The target was a DNA-binding MarR family transcriptional regulator from Acidobacteriaceae.

Target sequence: MDESQRDQRYQQTRQALRAMKRILTHFRVLMDDELRPQGVTTAQMQVLFAVRNTPGSSGAQLARSCYITPQTTQALLKHLEEAGFIVRGKDPVNDRIVTARITPAGERLVQSVEKTVRGLQAGLWQGVTDSELTRFNALLERCLCNLDIADESAGGCR

Starting minibinder: MSDFFDFLEDYDKEELRKVLKVLKKARKKYPGDPAAQMQALQEYLEKNSPDMADRFQSNFHFFRFLGGGSPKDVLRFLRSFERQLKRAINR

Predicted starting complex, target first:
């Protein structure tokens, strides 16, 4: 490999990193724009997802699983309850513990947000074949392994 | 993840040094406990730098929304934040 080929490879790798940054940055803008008309923030959605995924969770459990303060959790739960997306109740074993459960309106919001995200992803990958996406994911996995940040559920490195 | 923290250059170095100290203290006090480390960090930010708290939390929620979120992923997110704090302090 001569010097011109090494320079071209270096420029191609820089272009790939720049493109990845631009894609993620713009995808975030698109997602924020789509969520705004639905009247929710990403923080509210994270808590609502946690409530849906673990019905009957306490505020303390939600704070830990969402990695936010108890004060922020209570504010977010209050907003979700006022909007009709959750209901609060008491734990059947310890009635001093206040729990949260998703409502039908909350479930519809979760499904609407999931549909929106799927639509944005379909637009992003338009014209990319299943074979191309499989190869792209394999390349990304190799890069994650090279940086020692591969997810253990993604399989072994190398 | 360094792209998540470009906003740190908007803050003065002394404020960033205080945040770094809190993060290091939380790591020592709650080793291997990313939830406790995050709560300690965010409690400080919400009280002392609410604008930074909002930006940090917005980036973290987006990171989670993209599918990140194992305890190991959260520890890596905190490590990335620490690295970017150091870079912004030493700019």

All structures and outcomes here were computed predictions, and none was measured in an experiment.

The first candidate combined D3V, N59D and H61S. The binder's Asp3 had formed a salt bridge with target Lys21, its Asn59 had hydrogen-bonded to target Arg28, and its His61 had rested on target Thr42, Ala43 and Gln46. The predicted effect was positive, and this became the working design. Val3 now lay against target Leu24, Asp59 formed a salt bridge with Arg28, Ser61 kept the Thr42 contact, and the backbone of binder Met1 hydrogen-bonded to Lys21. The new charge pair and hydrophobic contact may both have contributed, but neither was tested alone.

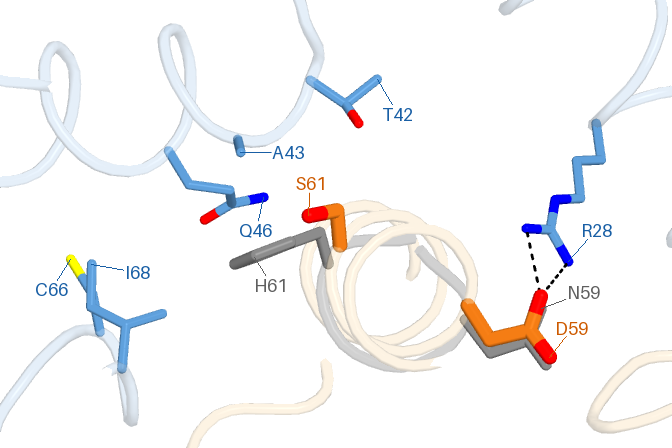
H61S and N59D near target Arg28, Thr42, Ala43 and Gln46, with old side chains gray, new ones orange and target residues blue. Throughout, dashed lines are the polar contacts of just the one model drawn; only those that persist from model to model count as bonds in the text.

Next, F65N replaced a binder phenylalanine that had packed against target Met31 and Thr42. Predicted affinity was much lower, and the change was dropped. The binder could no longer be placed reliably, so the cause is uncertain; in this background, asparagine perhaps could not make up for the ring's packing.

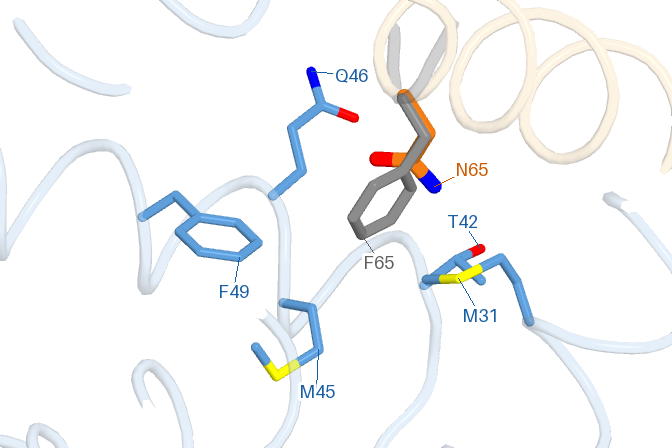
F65N among target Met31, Thr42, Gln46 and Phe49.

S70T added a methyl group to a binder loop residue that only grazed target Tyr67. The predicted effect was neutral, and the serine stayed. Threonine made the same glancing contact, probably too peripheral to matter.

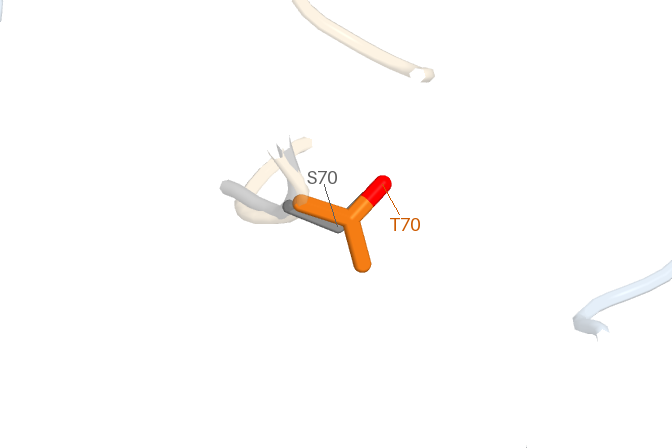
S70T, with no target residue near enough to draw.

Another candidate joined P34A, R64A and F65N. Binder Pro34 had touched target Tyr67, binder Arg64 had lain against target Gln46 and Tyr67, and binder Phe65 against target Met31 and Thr42. It outperformed the working design in silico and replaced it. Ala34 still met Tyr67, and Ala64 kept only Gln46. Asn65 hydrogen-bonded to the Thr42 backbone and packed against target Gln46 and Phe49. Binder Ser61 gained a hydrogen bond to the backbone of target Ala43 and binder Phe62 reached target Phe27, although salt bridges elsewhere were lost. Since F65N alone had been unfavorable, its effect evidently depended on its companions. Trimming the adjacent arginine may have let helix 4 settle where asparagine could bond.

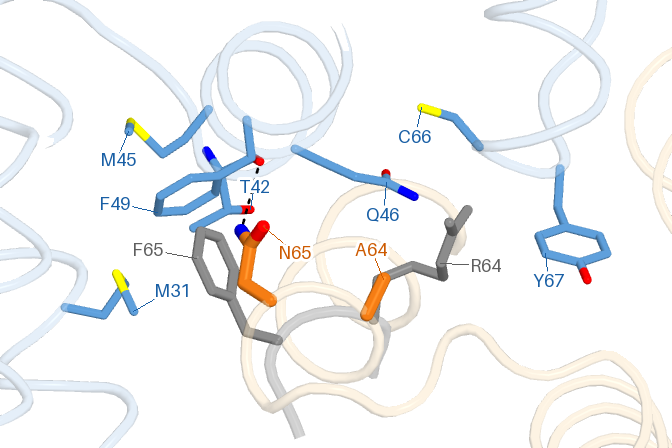
F65N and R64A near target Thr42, Gln46, Phe49 and Tyr67.

A35V, Q57G and R79K altered binder residues that had touched target Tyr67, Ala43 and Asp151, respectively. The set was expected to hurt badly and was discarded. Val35 added a contact with target Arg64, but Gly57 and Lys79 held no lasting contacts, and binder Ser61 lost its hydrogen bonds to target Thr42 and Ala43. Glycine may have both removed packing and loosened helix 4, though its share was not isolated.

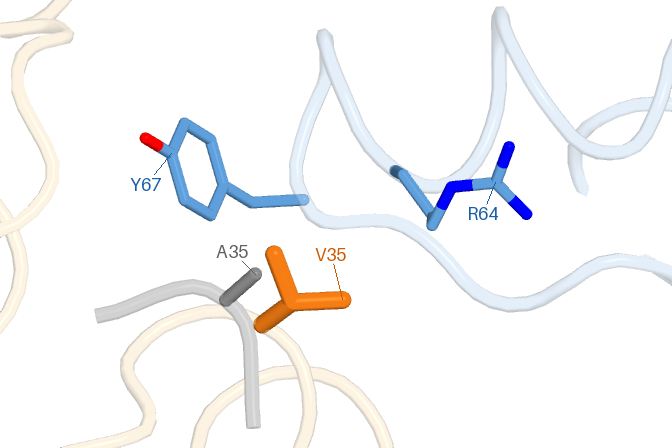
A35V beside target Arg64 and Tyr67.

S70T was then tried on the updated working design, where binder Ser70 still only brushed target Tyr67. Predicted affinity was essentially unchanged, so the change was not kept. The extra methyl again seemed to find nothing to grip.

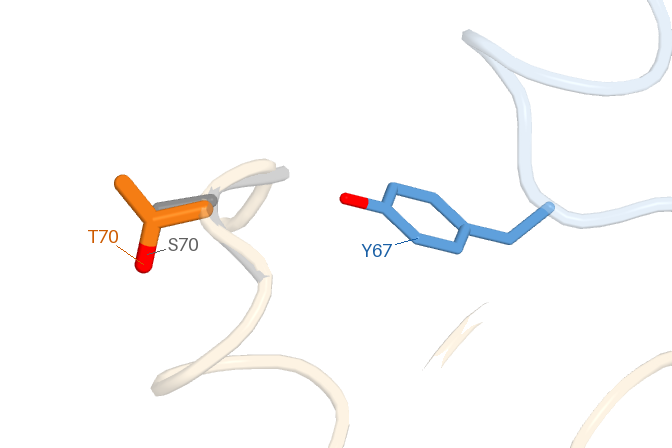
S70T beside target Tyr67.

Q42L replaced a glutamine in binder helix 3 that had hydrogen-bonded to the backbone of target Tyr67. The predicted effect was negative, and glutamine stayed. Leucine only skimmed target Tyr67, Ile68 and Thr69, and binder Gln57 lost contact with target Ala43. The backbone of the target's loop probably needed a polar partner, which a hydrocarbon side chain cannot supply.

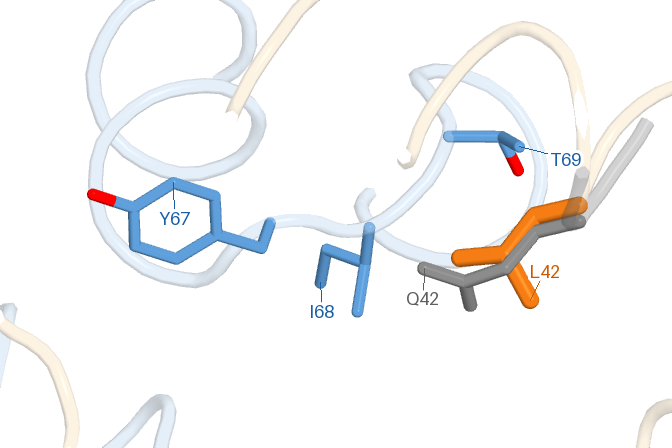
Q42L beside target Tyr67, Ile68 and Thr69.

F4Q, F62T and N65H came together. Binder Phe4 had grazed target Arg28, binder Phe62 had packed against target Phe27 and Arg28, and binder Asn65 had bonded to the backbone of target Thr42 while touching Gln46 and Phe49. The candidate underperformed severely in silico and was set aside. No dependable arrangement of the complex emerged. Losing the Phe62 ring or crowding position 65 could have been responsible, but the changes could not be separated.

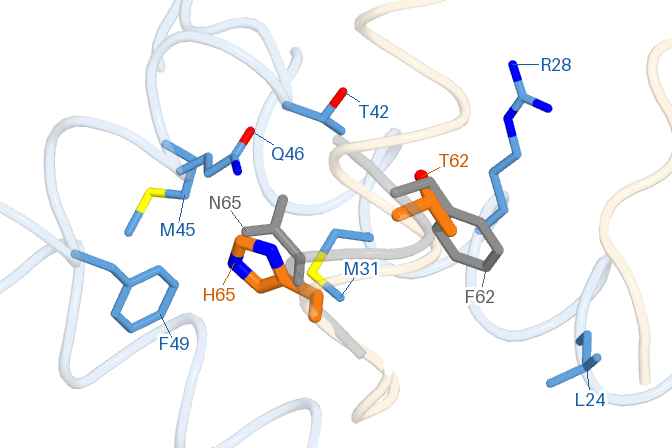
N65H and F62T near target Arg28, Thr42, Gln46 and Phe49.

The following candidate carried E46D, P71F and V74F. Binder Glu46 had hydrogen-bonded to target Thr69 and Thr72; in binder helix 5, Pro71 had brushed target Tyr67 and Val74 had packed against it. Predicted affinity was far lower, and the working design stood. The binder's placement was uncertain. Aspartate, one carbon shorter, may not have reached the threonines, and the added rings may have crowded Tyr67.

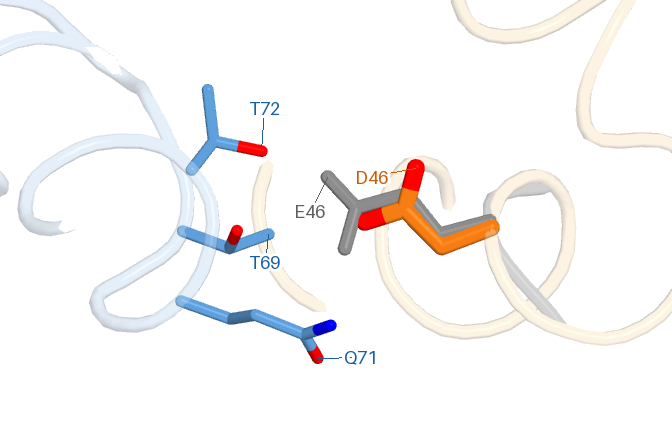
E46D laid onto the earlier design's pose, near target Thr69, Gln71 and Thr72.

V3D, S61Y and K72N were tried next. Binder Val3 had touched target Lys21 and Leu24, binder Ser61 had hydrogen-bonded to target Thr42 and Ala43, and binder Lys72 had only just reached target Asp148. The predicted effect was strongly negative, and none was kept. With no trustworthy complex to inspect, one plausible reading is that tyrosine was too bulky for the serine's niche.

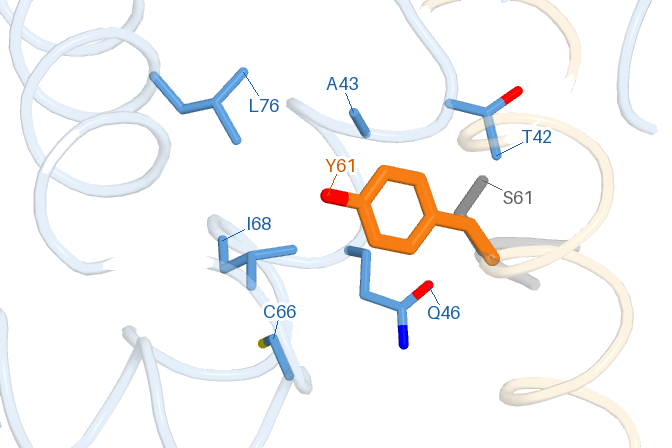
S61Y among target Thr42, Ala43, Gln46 and Ile68.

Q57A shortened a glutamine in binder helix 4 that had rested on target Ala43. It was expected to hurt and was not adopted. Alanine made no persistent target contact, suggesting that this position needed a longer side chain to span the gap.

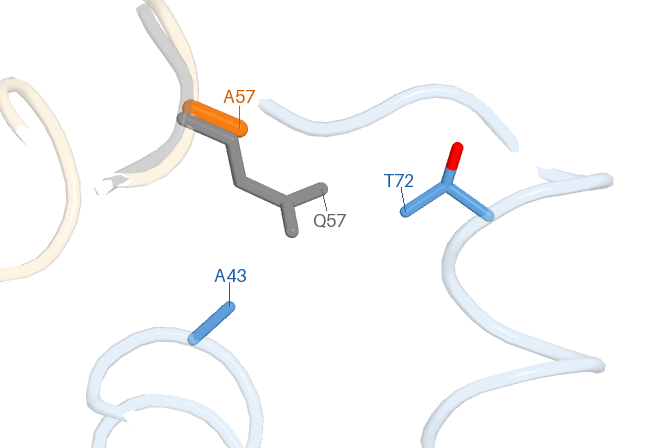
Q57A near target Ala43 and Thr72.

Q42V again replaced the binder glutamine that bonded to the backbone of target Tyr67. This candidate underperformed the working design by a wide margin in silico and was dropped. Valine packed against target Thr69, but the hydrogen bond was gone, as were the contacts of binder Ala34 with Tyr67 and binder Gln57 with target Ala43. As with leucine, a nonpolar group apparently could not stand in for the amide.

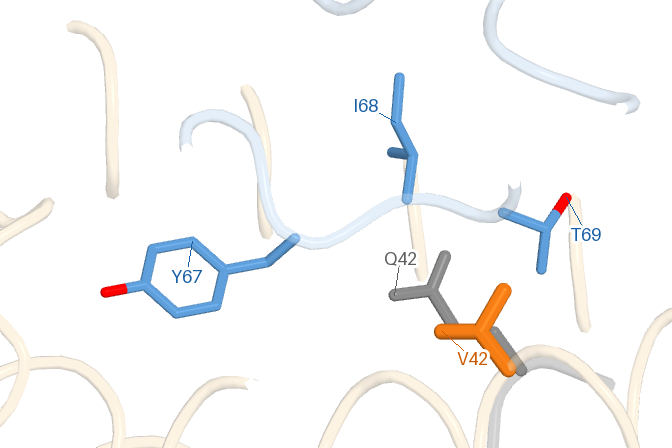
Q42V beside target Tyr67, Ile68 and Thr69.

Another candidate combined V3D, F63Y and N65M. Binder Val3 had touched target Lys21 and Leu24, binder Phe63 had lacked a regular target partner, and binder Asn65 had engaged target Thr42, Gln46 and Phe49. It performed about level with the working design in silico and was not carried forward. Asp3 formed a salt bridge with Lys21, Tyr63 stayed unengaged, and Met65 packed against target Met31, Thr42 and Met45. Binder Ser58 lost a hydrogen bond to target Arg28. The gains and losses may have cancelled, with positions 3 and 65 each trading one kind of contact for another.

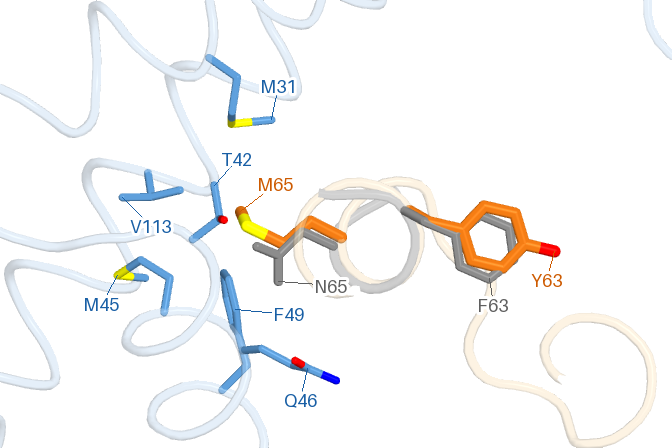
N65M and F63Y near target Met31, Thr42, Met45 and Phe49.

Q39K, E46Q and L66F followed. Binder Gln39 had grazed target Thr69 and Pro70, binder Glu46 had bonded to target Thr69 and Thr72, and binder Leu66 had lightly touched target Leu24 and Phe27. Predicted affinity was much lower, and the set was rejected. Yet Lys39 made the same faint contacts, the new glutamine still bonded to the threonines, and Phe66 packed against target Phe27 and Met31. These contacts did not explain the result.

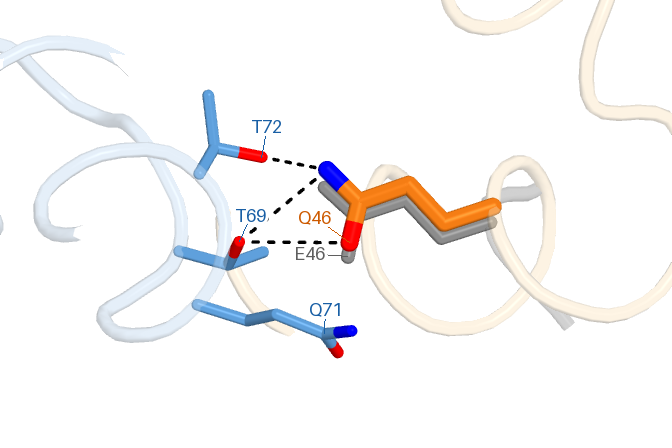
E46Q near target Thr69, Gln71 and Thr72.

A34Q, A35H and A64G replaced three binder alanines, the first two lying against target Tyr67 and the third against target Gln46. They were expected to hurt considerably, and the alanines stayed. The binder found no well-defined position. Larger residues may not have fitted beside Tyr67, and glycine may have weakened helix 4.

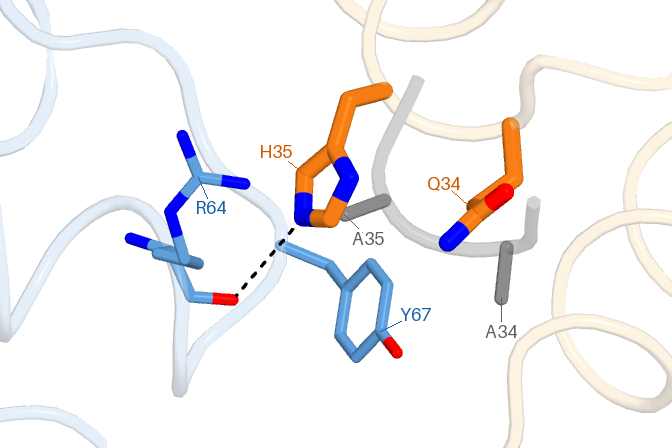
A35H and A34Q beside target Arg64 and Tyr67.

S58I, K72P and V74M changed a binder serine that had hydrogen-bonded to target Arg28, a lysine that had skimmed target Asp148, and a valine that had packed against target Tyr67. The predicted effect was sharply negative, leaving the working design in place. The complex could not be modelled with confidence. Isoleucine lacks serine's hydroxyl, proline can distort a helix and methionine needs more room than valine, so any of them could have contributed.

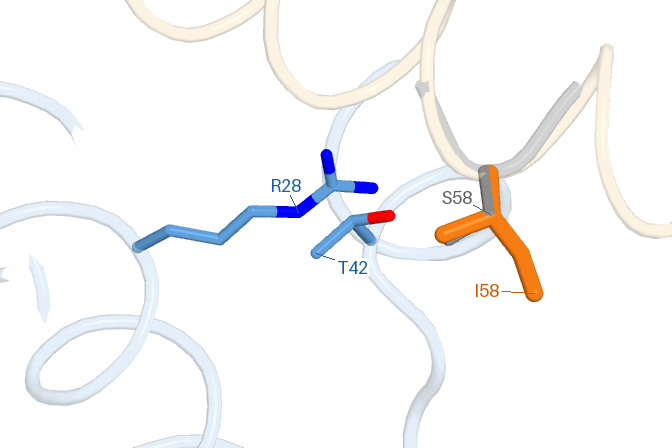
S58I laid onto the earlier design's pose, near target Arg28 and Thr42.

Q57L replaced the binder glutamine resting on target Ala43. Predicted affinity was higher, and the candidate became the working design. Leucine kept the Ala43 contact, and the backbone of binder Val3 gained a hydrogen bond to target Arg28. Leucine probably supplied the reach that alanine and glycine lacked, while suiting the methyl group of Ala43 better than a polar amide did.

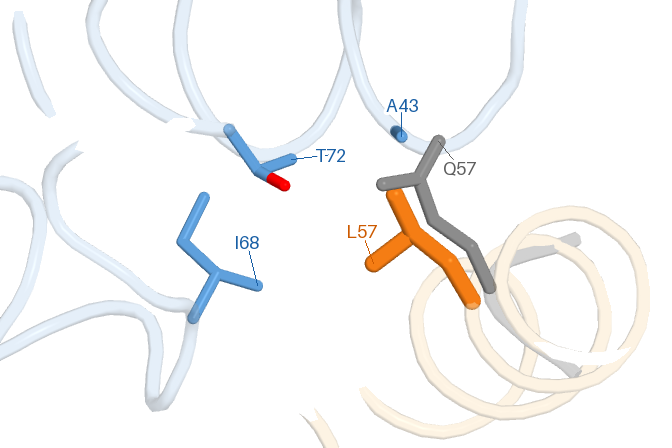
Q57L near target Ala43, Ile68 and Thr72.

That candidate was the best overall. It carried D3V, P34A, Q57L, N59D, H61S, R64A and F65N, its interface was modelled with confidence, and its predicted affinity was far higher than the starting design's.

Final design: MSVFFDFLEDYDKEELRKVLKVLKKARKKYPGDAAAQMQALQEYLEKNSPDMADRFLSDFSFFANLGGGSPKDVLRFLRSFERQLKRAINR

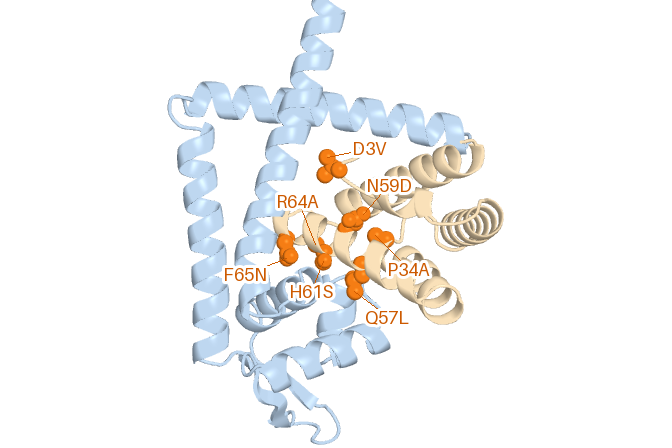
The whole final complex, with the target pale blue, the binder pale orange and side chains that differ from the start as orange spheres.

Against the target's Tyr67 loop, the predictions favored close packing supported by hydrogen bonds. Binder Ala34, Ala35, Met38, Phe60 and Val74 surrounded the tyrosine, binder Gln42 bonded to its backbone, and binder Glu46 reached target Thr69 and Thr72. Along binder helix 4, they favored a nonpolar side chain of leucine's reach at 57 for target Ala43. The preferred designs also set Ser58, acidic Asp59 and aromatic Phe62 around target Arg28, with small residues at 61 and 64 against target Thr42, Ala43 and Gln46. Asparagine at binder position 65 was favored only with alanines at 34 and 64, and methionine was tolerated there in one combination. At the edges, binder Val3 covered target Leu24, while basic Lys72, Arg76, Arg79 and Arg83 of binder helix 5 faced target Glu141, Asp148 and Asp151.

The predictions most clearly disfavored nonpolar replacements for binder Gln42, a short side chain at 57, and F65N on its own. With less certainty, because the changes came in groups, they also argued against bulky binder residues at 34, 35, 61, 71 and 74, against removing the Ser58 hydroxyl or the Phe62 ring, against altering Glu46, and against adding glycine or proline to the interface helices.